The target is ClpS, a bacterial adapter protein that delivers substrates to the ATP-dependent Clp protease. Its binding site here combines a tyrosine-rich helical surface with a loop bearing both polar and hydrophobic side chains.

Target sequence: MAAPLTPAHAADLPGETRTLPAPQAEGSTRLDRPWKVVVWDDPINLMSYVAYVFQRLFGFSAEVANRKMREVHEEGSSVVATEARERAEFFVSRLHAYGLQATLEKVES

Starting design, an 83-residue helical minibinder: QSLRDRAVAAAYEGLPEEEKPEFMRLAKLNVKLRTMSADEAISLLENMPEESKKVTKKQLKELRKLFKKDPEAAKARIVEILQ

Predicted starting complex, target first:
């Protein structure tokens, strides 16, 4: 099966949550996914909007999305995904399209 | 812009129907908050429904002064009020 709907490519289409696997962000680093997607606090972002974006883009439950959103607000940032570089870049690009501040950072080995 | 509109539309489609109007309101407001002038911000707060209004006339005056000194801080304060 050709992967014309690779996770990165599929996420460019409407329906940001189109069966993409949940990102692996919390306290775990896989060697094949060495890039963190980090969302930074932006005082102009409404918290409920950020939570909705997290649910749709990353497939989080409402509870997890709200926890990540509060980490952004209270801690200044939150790691929302850990991926291979191309997929991490895709997520950063999508977060920017939603108007959020995001970067990718290589996990220190 | 077209890319942002598509991203917002995608998130919109995945929401329960009862949450869709609020998401769209928040998405549009989020864009507006980034670009609004002091006059637009004051108008936004003055046009809030009375039962939702959380800002006094004194606070509006202080916000206008803050807009002159530190527009980003003023916008952040408005976001706090709206939440």
């Amino acid at each position: 099966m050709a992967a014309p709907l690779t996770p990165a490519h599929a996420a460019d289409l409407p329906g940001e949550t189109r069966t993409l696997p949940a990102p692996q962000a919390e306290g775990s680093t896989r060697l094949d996914r060495p890039w963190k997607v980090v969302v930074w606090d932006d005082p102009i972002n409404l918290m409920s909007y950020v939570a909705y974006v997290f649910q749709r883009l990353f497939g989080f439950s409402a509870e997890v999305a709200n926890r990540k959103m509060r980490e952004v607000h209270e801690e200044g940032s939150s790691v929302v995904a850990t991926e291979a570089r191309e997929r991490a870049e895709f997520f950063v690009s999508r977060l920017h399209a939603y108007g959020l501040q995001a970067t990718l950072e290589k996990v220190e080995s | 812009q077209s890319l942002r509109d598509r991203a917002v539309a995608a998130a919109y489609e995945g929401l329960p129907e009862e949450e869709k109007p609020e998401f769209m309101r928040l998405a549009k407001l989020n864009v507006k908050l980034r670009t609004m002038s002091a006059d637009e911000a004051i108008s936004l707060l003055e046009n809030m429904p009375e039962e939702s209004k959380k800002v006094t006339k004194k606070q509006l005056k202080e916000l206008r002064k803050l807009f002159k000194k530190d527009p980003e801080a003023a916008k952040a304060r408005i976001v706090e009020i709206l939440q």

All structures are generated by a model, and all binding effects are predicted from those interfaces rather than measured. Each variant is built on the baseline, the best design so far. Residues belong to the binder unless marked as the target's.

## Variant 1

Problem: Assess whether p.Arg4His + p.Lys75Arg + p.Val79Ala is likely to gain or lose affinity.

Solution: It is likely to gain a great deal, and becomes the baseline. In helix 1, His4 rests against target Tyr98, whereas arginine met target Ala97, and the Ala11 backbone gains a hydrogen bond to target Arg56. In helix 5, Ala79 keeps valine's contact with target Ile44, while Arg75 only grazes it, having replaced a closer-packed lysine. Smaller side chains may let the helices settle better, but no single edit can be credited.

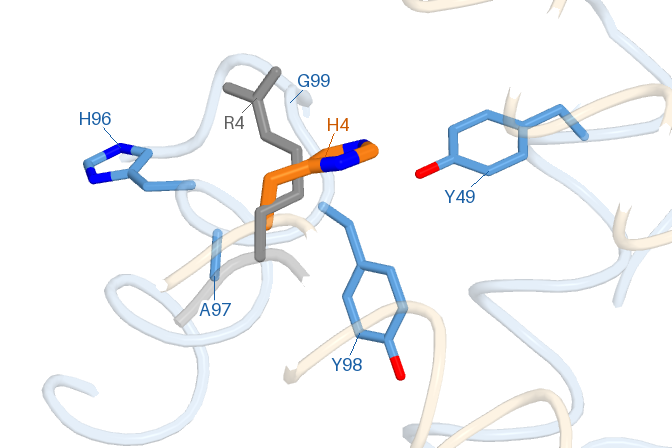
The p.Arg4His edit, with the old side chain gray, the new one orange, and target residues, including Ala97 and Tyr98, blue. Throughout, dashed lines are the polar contacts of just the one model drawn; the discussion ignores those that don't recur across predictions.

## Variant 2

Problem: What would you expect p.His4Trp + p.Gly14Asp + p.Leu33Val to do to binding strength?

Solution: Probably weaken it greatly. The model cannot place this variant reliably, so its contacts are unknown. Tryptophan may be too bulky where His4 meets target Tyr98, and in helix 2, valine may fall short of Leu33's contact with target Leu46.

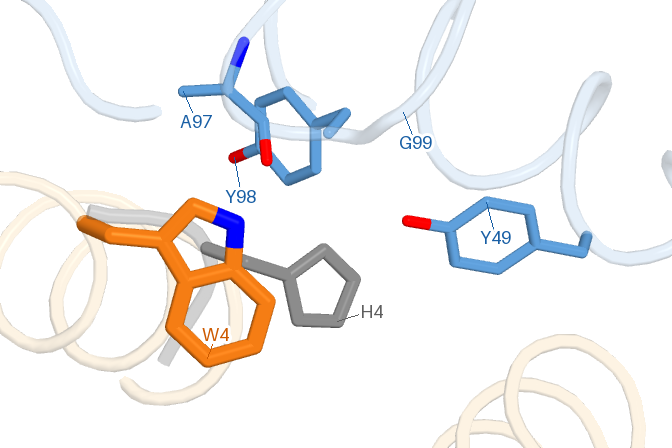
The p.His4Trp edit on the baseline pose, near target Tyr49 and Tyr98.

## Variant 3

Problem: Does p.Leu3Met + p.Gly14Arg + p.Leu15Gln improve predicted binding, or is it a liability?

Solution: It is predicted to be a major liability. Leu15, in the loop after helix 1, lies against target Tyr52 and Arg56, and polar glutamine loses the tyrosine contact. Ala7 and Ala11 also lose their backbone hydrogen bonds to the target. Met3 and Arg14 offer almost no contact in return.

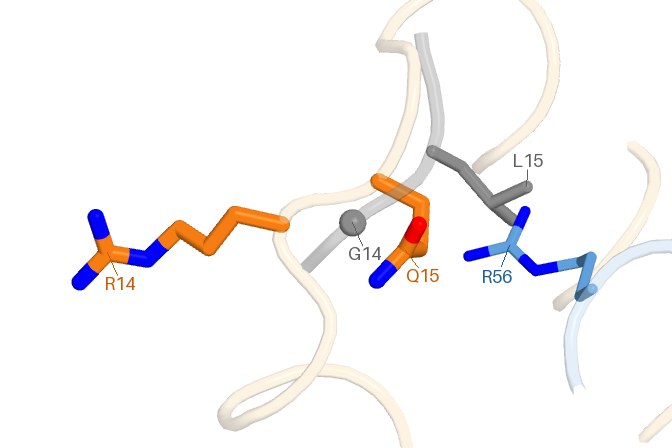
The p.Leu15Gln + p.Gly14Arg edits near target Arg56, with the baseline laid onto the new pose.

## Variant 4

Problem: How does p.Ala10Glu + p.Tyr12Arg + p.Ala41Gly stack up against the baseline?

Solution: It comes out ahead on predicted binding, and all three edits carry forward. In helix 1, Ala10 only brushed target Glu16 and Arg56. Glu10 forms a salt bridge with target Arg94, and its backbone hydrogen-bonds to target Arg56. Positions 12 and 41 have no stable target contact before or after, so the charge pair is the likeliest cause, though it is not tested alone.

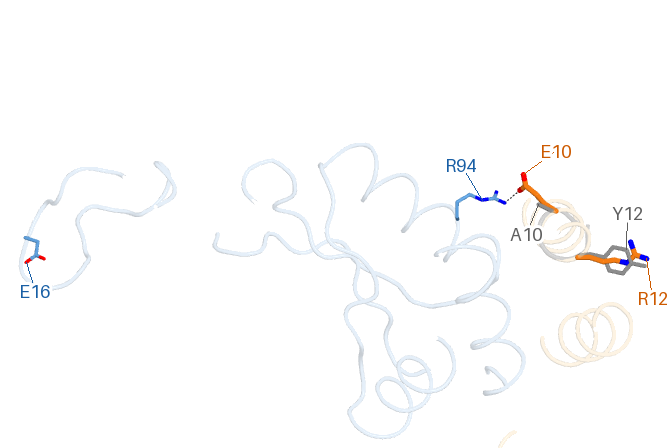
The p.Ala10Glu + p.Tyr12Arg edits with target Glu16 and Arg94.

## Variant 5

Problem: Assess whether p.Glu19Phe + p.Glu22Ser + p.Asn30Ser is likely to gain or lose affinity.

Solution: It is likely to lose heavily, and no dependable pose emerges. In helix 2, Asn30 hydrogen-bonds to target Asn45 and the target Leu46 backbone, a span serine may be too short to cover. Replacing Glu19, which leans on target Tyr52, may contribute; Glu22 has no lasting contact to lose.

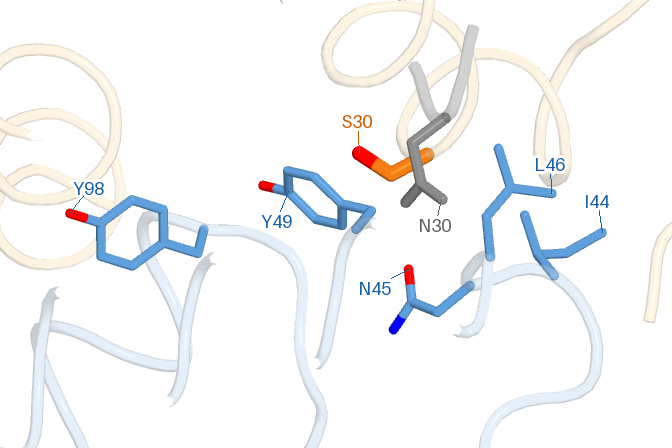
The p.Asn30Ser edit on the baseline pose, near target Asn45, Leu46 and Tyr49.

## Variant 6

Problem: What would you expect p.Ala27Trp + p.Leu29Phe + p.Gln83Ile to do to binding?

Solution: Probably weaken it sharply. The placement is uncertain, but large rings may crowd the spots where Ala27 meets target Tyr49 and Leu29 meets target Leu46. At the binder's C-terminus, isoleucine cannot reproduce Gln83's side-chain hydrogen bond to the target Met47 backbone.

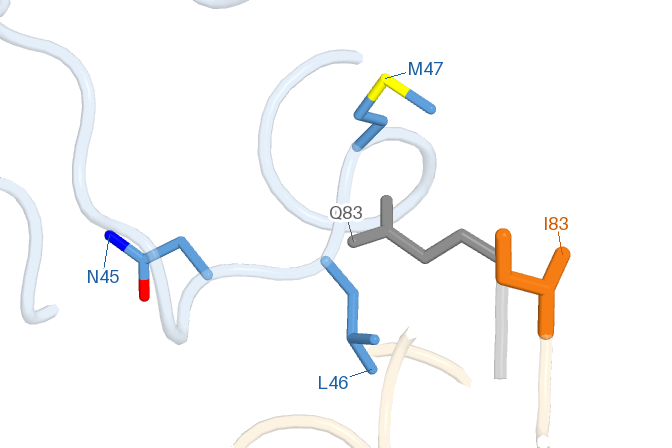
The p.Gln83Ile edit on the baseline pose, near target Leu46 and Met47.

## Variant 7

Problem: Does p.His4Arg + p.Glu19Ala + p.Arg34Gln improve predicted binding, or is it a liability?

Solution: It is a predicted liability. Arg34, in helix 2, forms a salt bridge with target Asp42, hydrogen-bonds to target Asn45 and lies against target Ile44. Shorter, neutral glutamine barely reaches the target. That loss appears to outweigh new hydrogen bonds from Arg4 to the target Tyr98 backbone and from Glu22 to target Tyr52, which Ala19 still contacts.

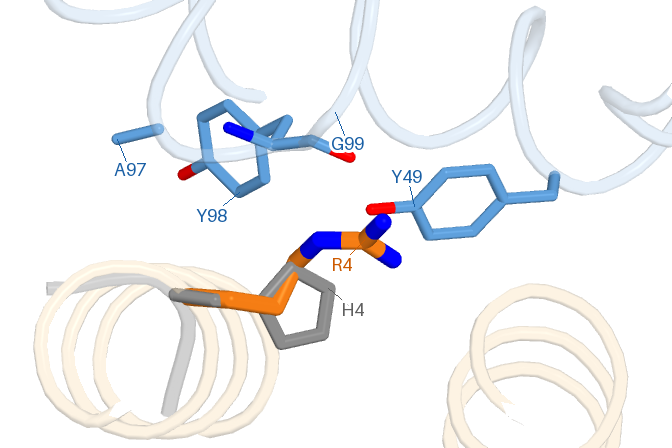
The p.His4Arg edit near target Tyr49 and Tyr98, with the baseline laid onto the new pose.

## Variant 8

Problem: How does p.Leu15Glu + p.Ala27Arg + p.Leu29Trp compare with the baseline?

Solution: It falls far behind on predicted binding, with no trustworthy pose. Charges replace the nonpolar Leu15 and Ala27 beside target Tyr52 and Tyr49, where burying them is probably costly. Tryptophan may also overfill Leu29's place against target Leu46.

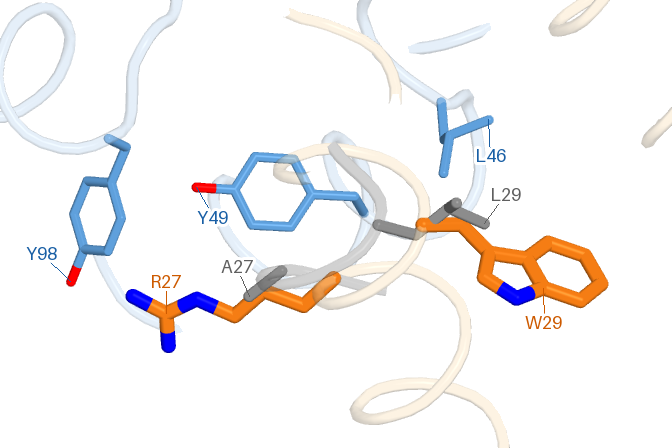
The p.Ala27Arg + p.Leu29Trp edits on the baseline pose, near target Leu46 and Tyr49.

## Variant 9

Problem: Assess whether p.His4Leu + p.Glu10Asp + p.Glu19Asp is likely to gain or lose affinity.

Solution: A large loss is likely. Asp10 keeps the charge but loses the salt bridge to target Arg94 and the hydrogen bond to target Arg56, suggesting that glutamate's extra reach matters. Leu4 and Ala7 no longer pack against target Tyr98, although Asp19 stays on target Tyr52.

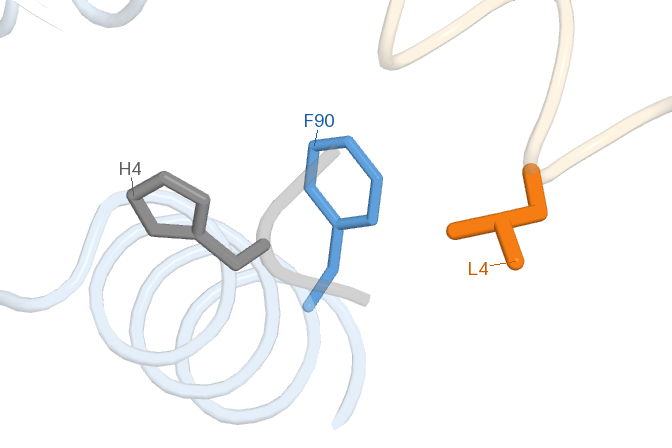
The p.His4Leu edit with target Phe90, the baseline laid onto the new pose.

## Variant 10

Problem: What would you expect p.Ala7Phe + p.Phe23Trp + p.Arg34Glu to do to binding?

Solution: Probably weaken it severely. Without a reliable pose, the old contacts are the only guide. Glu34 would face target Asp42 with a like charge, turning attraction into repulsion. Added bulk may also disturb Ala7's fit against target Ala97 and Tyr98, and Phe23's against target Tyr49 and Tyr52.

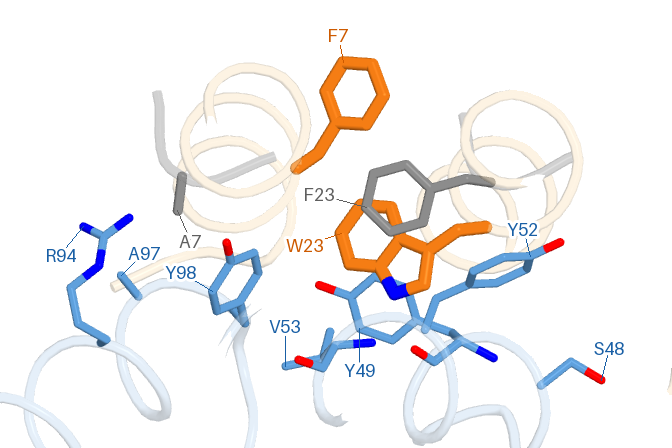
The p.Ala7Phe + p.Phe23Trp edits on the baseline pose, near target Tyr49, Tyr52 and Tyr98.

## Variant 11

Problem: Does p.Phe23Ser + p.Arg75Ile + p.Leu82Met improve predicted binding, or is it a liability?

Solution: It is predicted to be a serious liability, and the model settles on no clear pose. Arg75 and Leu82 only skim the target, so the main suspect is the loss of the Phe23 ring. Serine offers little surface to target Tyr49 and Tyr52.

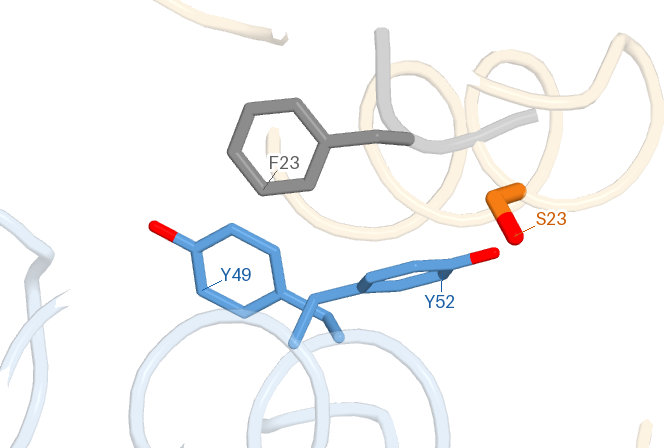
The p.Phe23Ser edit on the baseline pose, near target Tyr49 and Tyr52.

## Variant 12

Problem: How does p.Asn30Phe + p.Gln59Asn + p.Leu60Phe stack up against the baseline?

Solution: It trails far behind on predicted binding and cannot be placed with confidence. Phenylalanine lacks the amide through which Asn30 bonds to target Asn45 and Leu46, a plausible cause. Positions 59 and 60, in helix 4, do not steadily touch the target, but could affect the binder's fold.

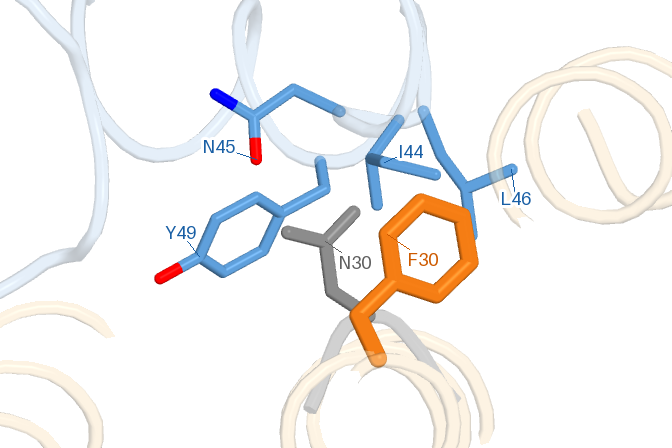
The p.Asn30Phe edit on the baseline pose, near target Asn45, Leu46 and Tyr49.

## Variant 13

Problem: Assess whether p.His4Arg + p.Glu72Lys + p.Ala79Val is likely to gain or lose affinity.

Solution: Likely neither; affinity probably holds, and the baseline stays. Arg4 keeps the packing against target Tyr98 and adds hydrogen bonds to its backbone and to target Tyr49. Val79 contacts target Ile44 as alanine did, and Lys72 now just reaches it. Since two edits from variant 1 are reversed at no evident cost, neither His4 nor Ala79 seems essential here.

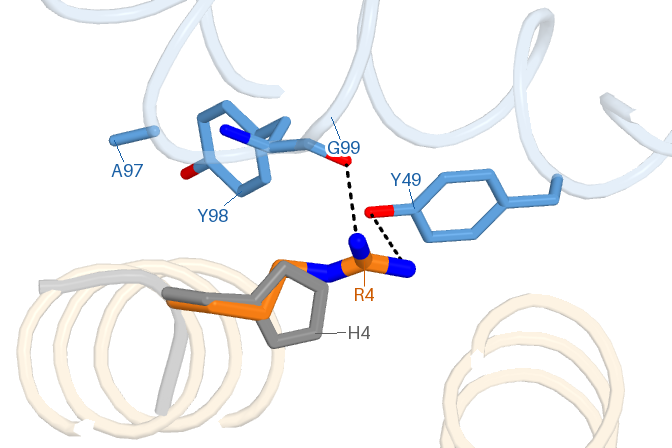
The p.His4Arg edit with target Tyr49 and Tyr98.

## Variant 14

Problem: What would you expect p.His4Ala + p.Ala7Tyr + p.Glu10Trp to do to binding?

Solution: Probably weaken it greatly. Trp10 lies against target Arg56 and Tyr98 but gives up the salt bridge to target Arg94. Ala4 loses contact, and Tyr7 only brushes the surface where alanine sat snugly. The binder shifts, perhaps to accommodate the rings, and Leu15 leaves target Tyr52.

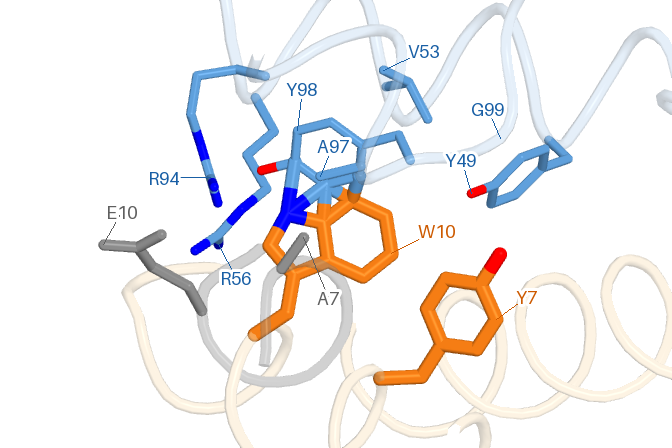
The p.Glu10Trp + p.Ala7Tyr edits with target Arg56, Arg94 and Tyr98.

## Variant 15

Problem: Does p.Glu19Gly + p.Asn30Asp + p.Ala76Leu improve predicted binding, or is it a liability?

Solution: It is a large predicted liability, with the pose unresolved. Aspartate resembles Asn30 in shape, but its side chain cannot donate hydrogen bonds to the target loop. Glycine removes the side chain lying on target Tyr52 and may loosen helix 2, while leucine may crowd Ala76's place against target Pro43.

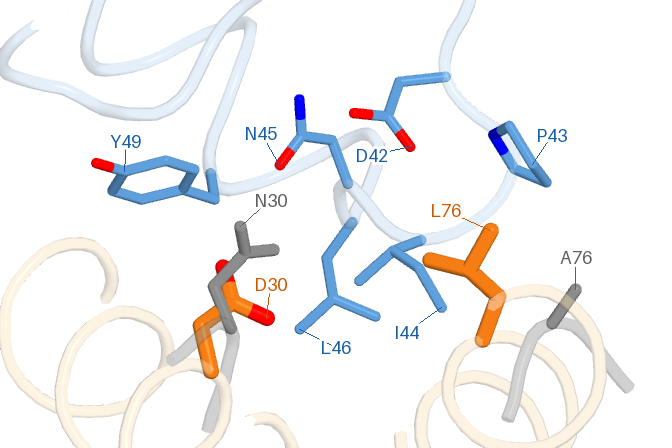
The p.Asn30Asp + p.Ala76Leu edits on the baseline pose, near target Pro43, Asn45 and Leu46.

## Variant 16

Problem: How does p.Glu10Met + p.Ala27Tyr + p.Leu29Tyr compare with the baseline?

Solution: It lands far behind on predicted binding, and its placement is unreliable. Uncharged methionine cannot form a salt bridge with target Arg94, and the tyrosines may be too large where Ala27 and Leu29 meet target Tyr49 and Leu46.

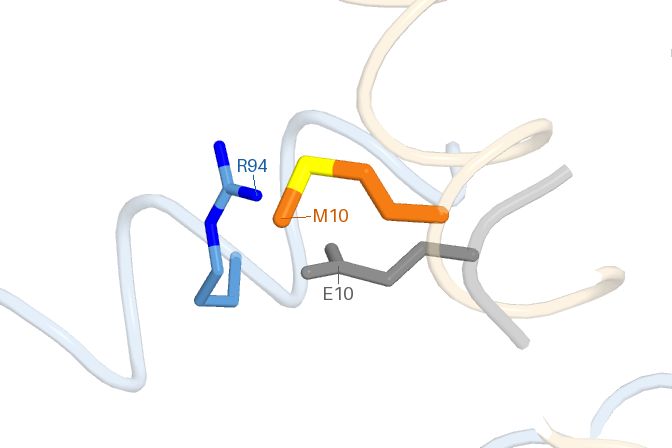
The p.Glu10Met edit with target Arg94.

## What the target wants

The best design is variant 4, which carries p.Arg4His + p.Ala10Glu + p.Tyr12Arg + p.Ala41Gly + p.Lys75Arg + p.Val79Ala. It is predicted to bind far better than the start, through a confidently modelled interface.

Final sequence: QSLHDRAVAEAREGLPEEEKPEFMRLAKLNVKLRTMSADEGISLLENMPEESKKVTKKQLKELRKLFKKDPEAARARIAEILQ

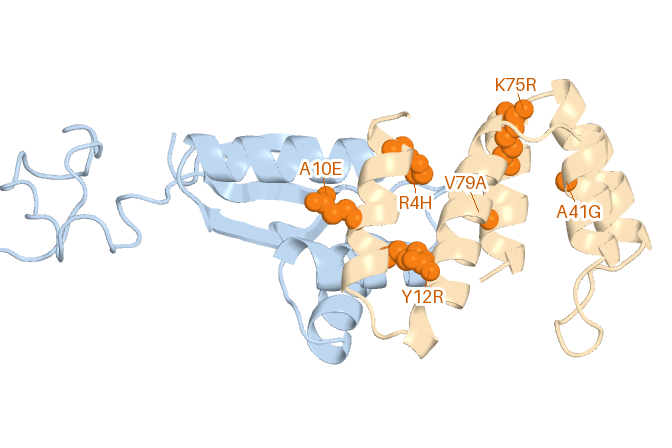
The whole final complex, with the target pale blue, the binder pale orange, and side chains that differ from the start as orange spheres.

The predictions favor a helix 2 that lays Phe23 and Leu26 against target Tyr49 and Tyr52, and Leu29 and Leu33 against target Leu46. The target's loop appears to want precise polar partners: an amide at position 30, arginine at 34 for target Asp42, and Gln83 for the nearby target Met47 backbone. Along helix 1 and its loop, they favor small alanines at 7 and 11, a glutamate at 10 that reaches target Arg94, and hydrophobic Leu15. Position 4 accepts histidine or arginine, and 79 alanine or valine.

The predictions argue against bulky residues at 7, 27, 29 and 76, polar replacements at 15 and 23, any loss of the Asn30 amide, and shortening or neutralizing the charged side chains at 10 and 34. Because the edits come in groups, each of these preferences remains an inference.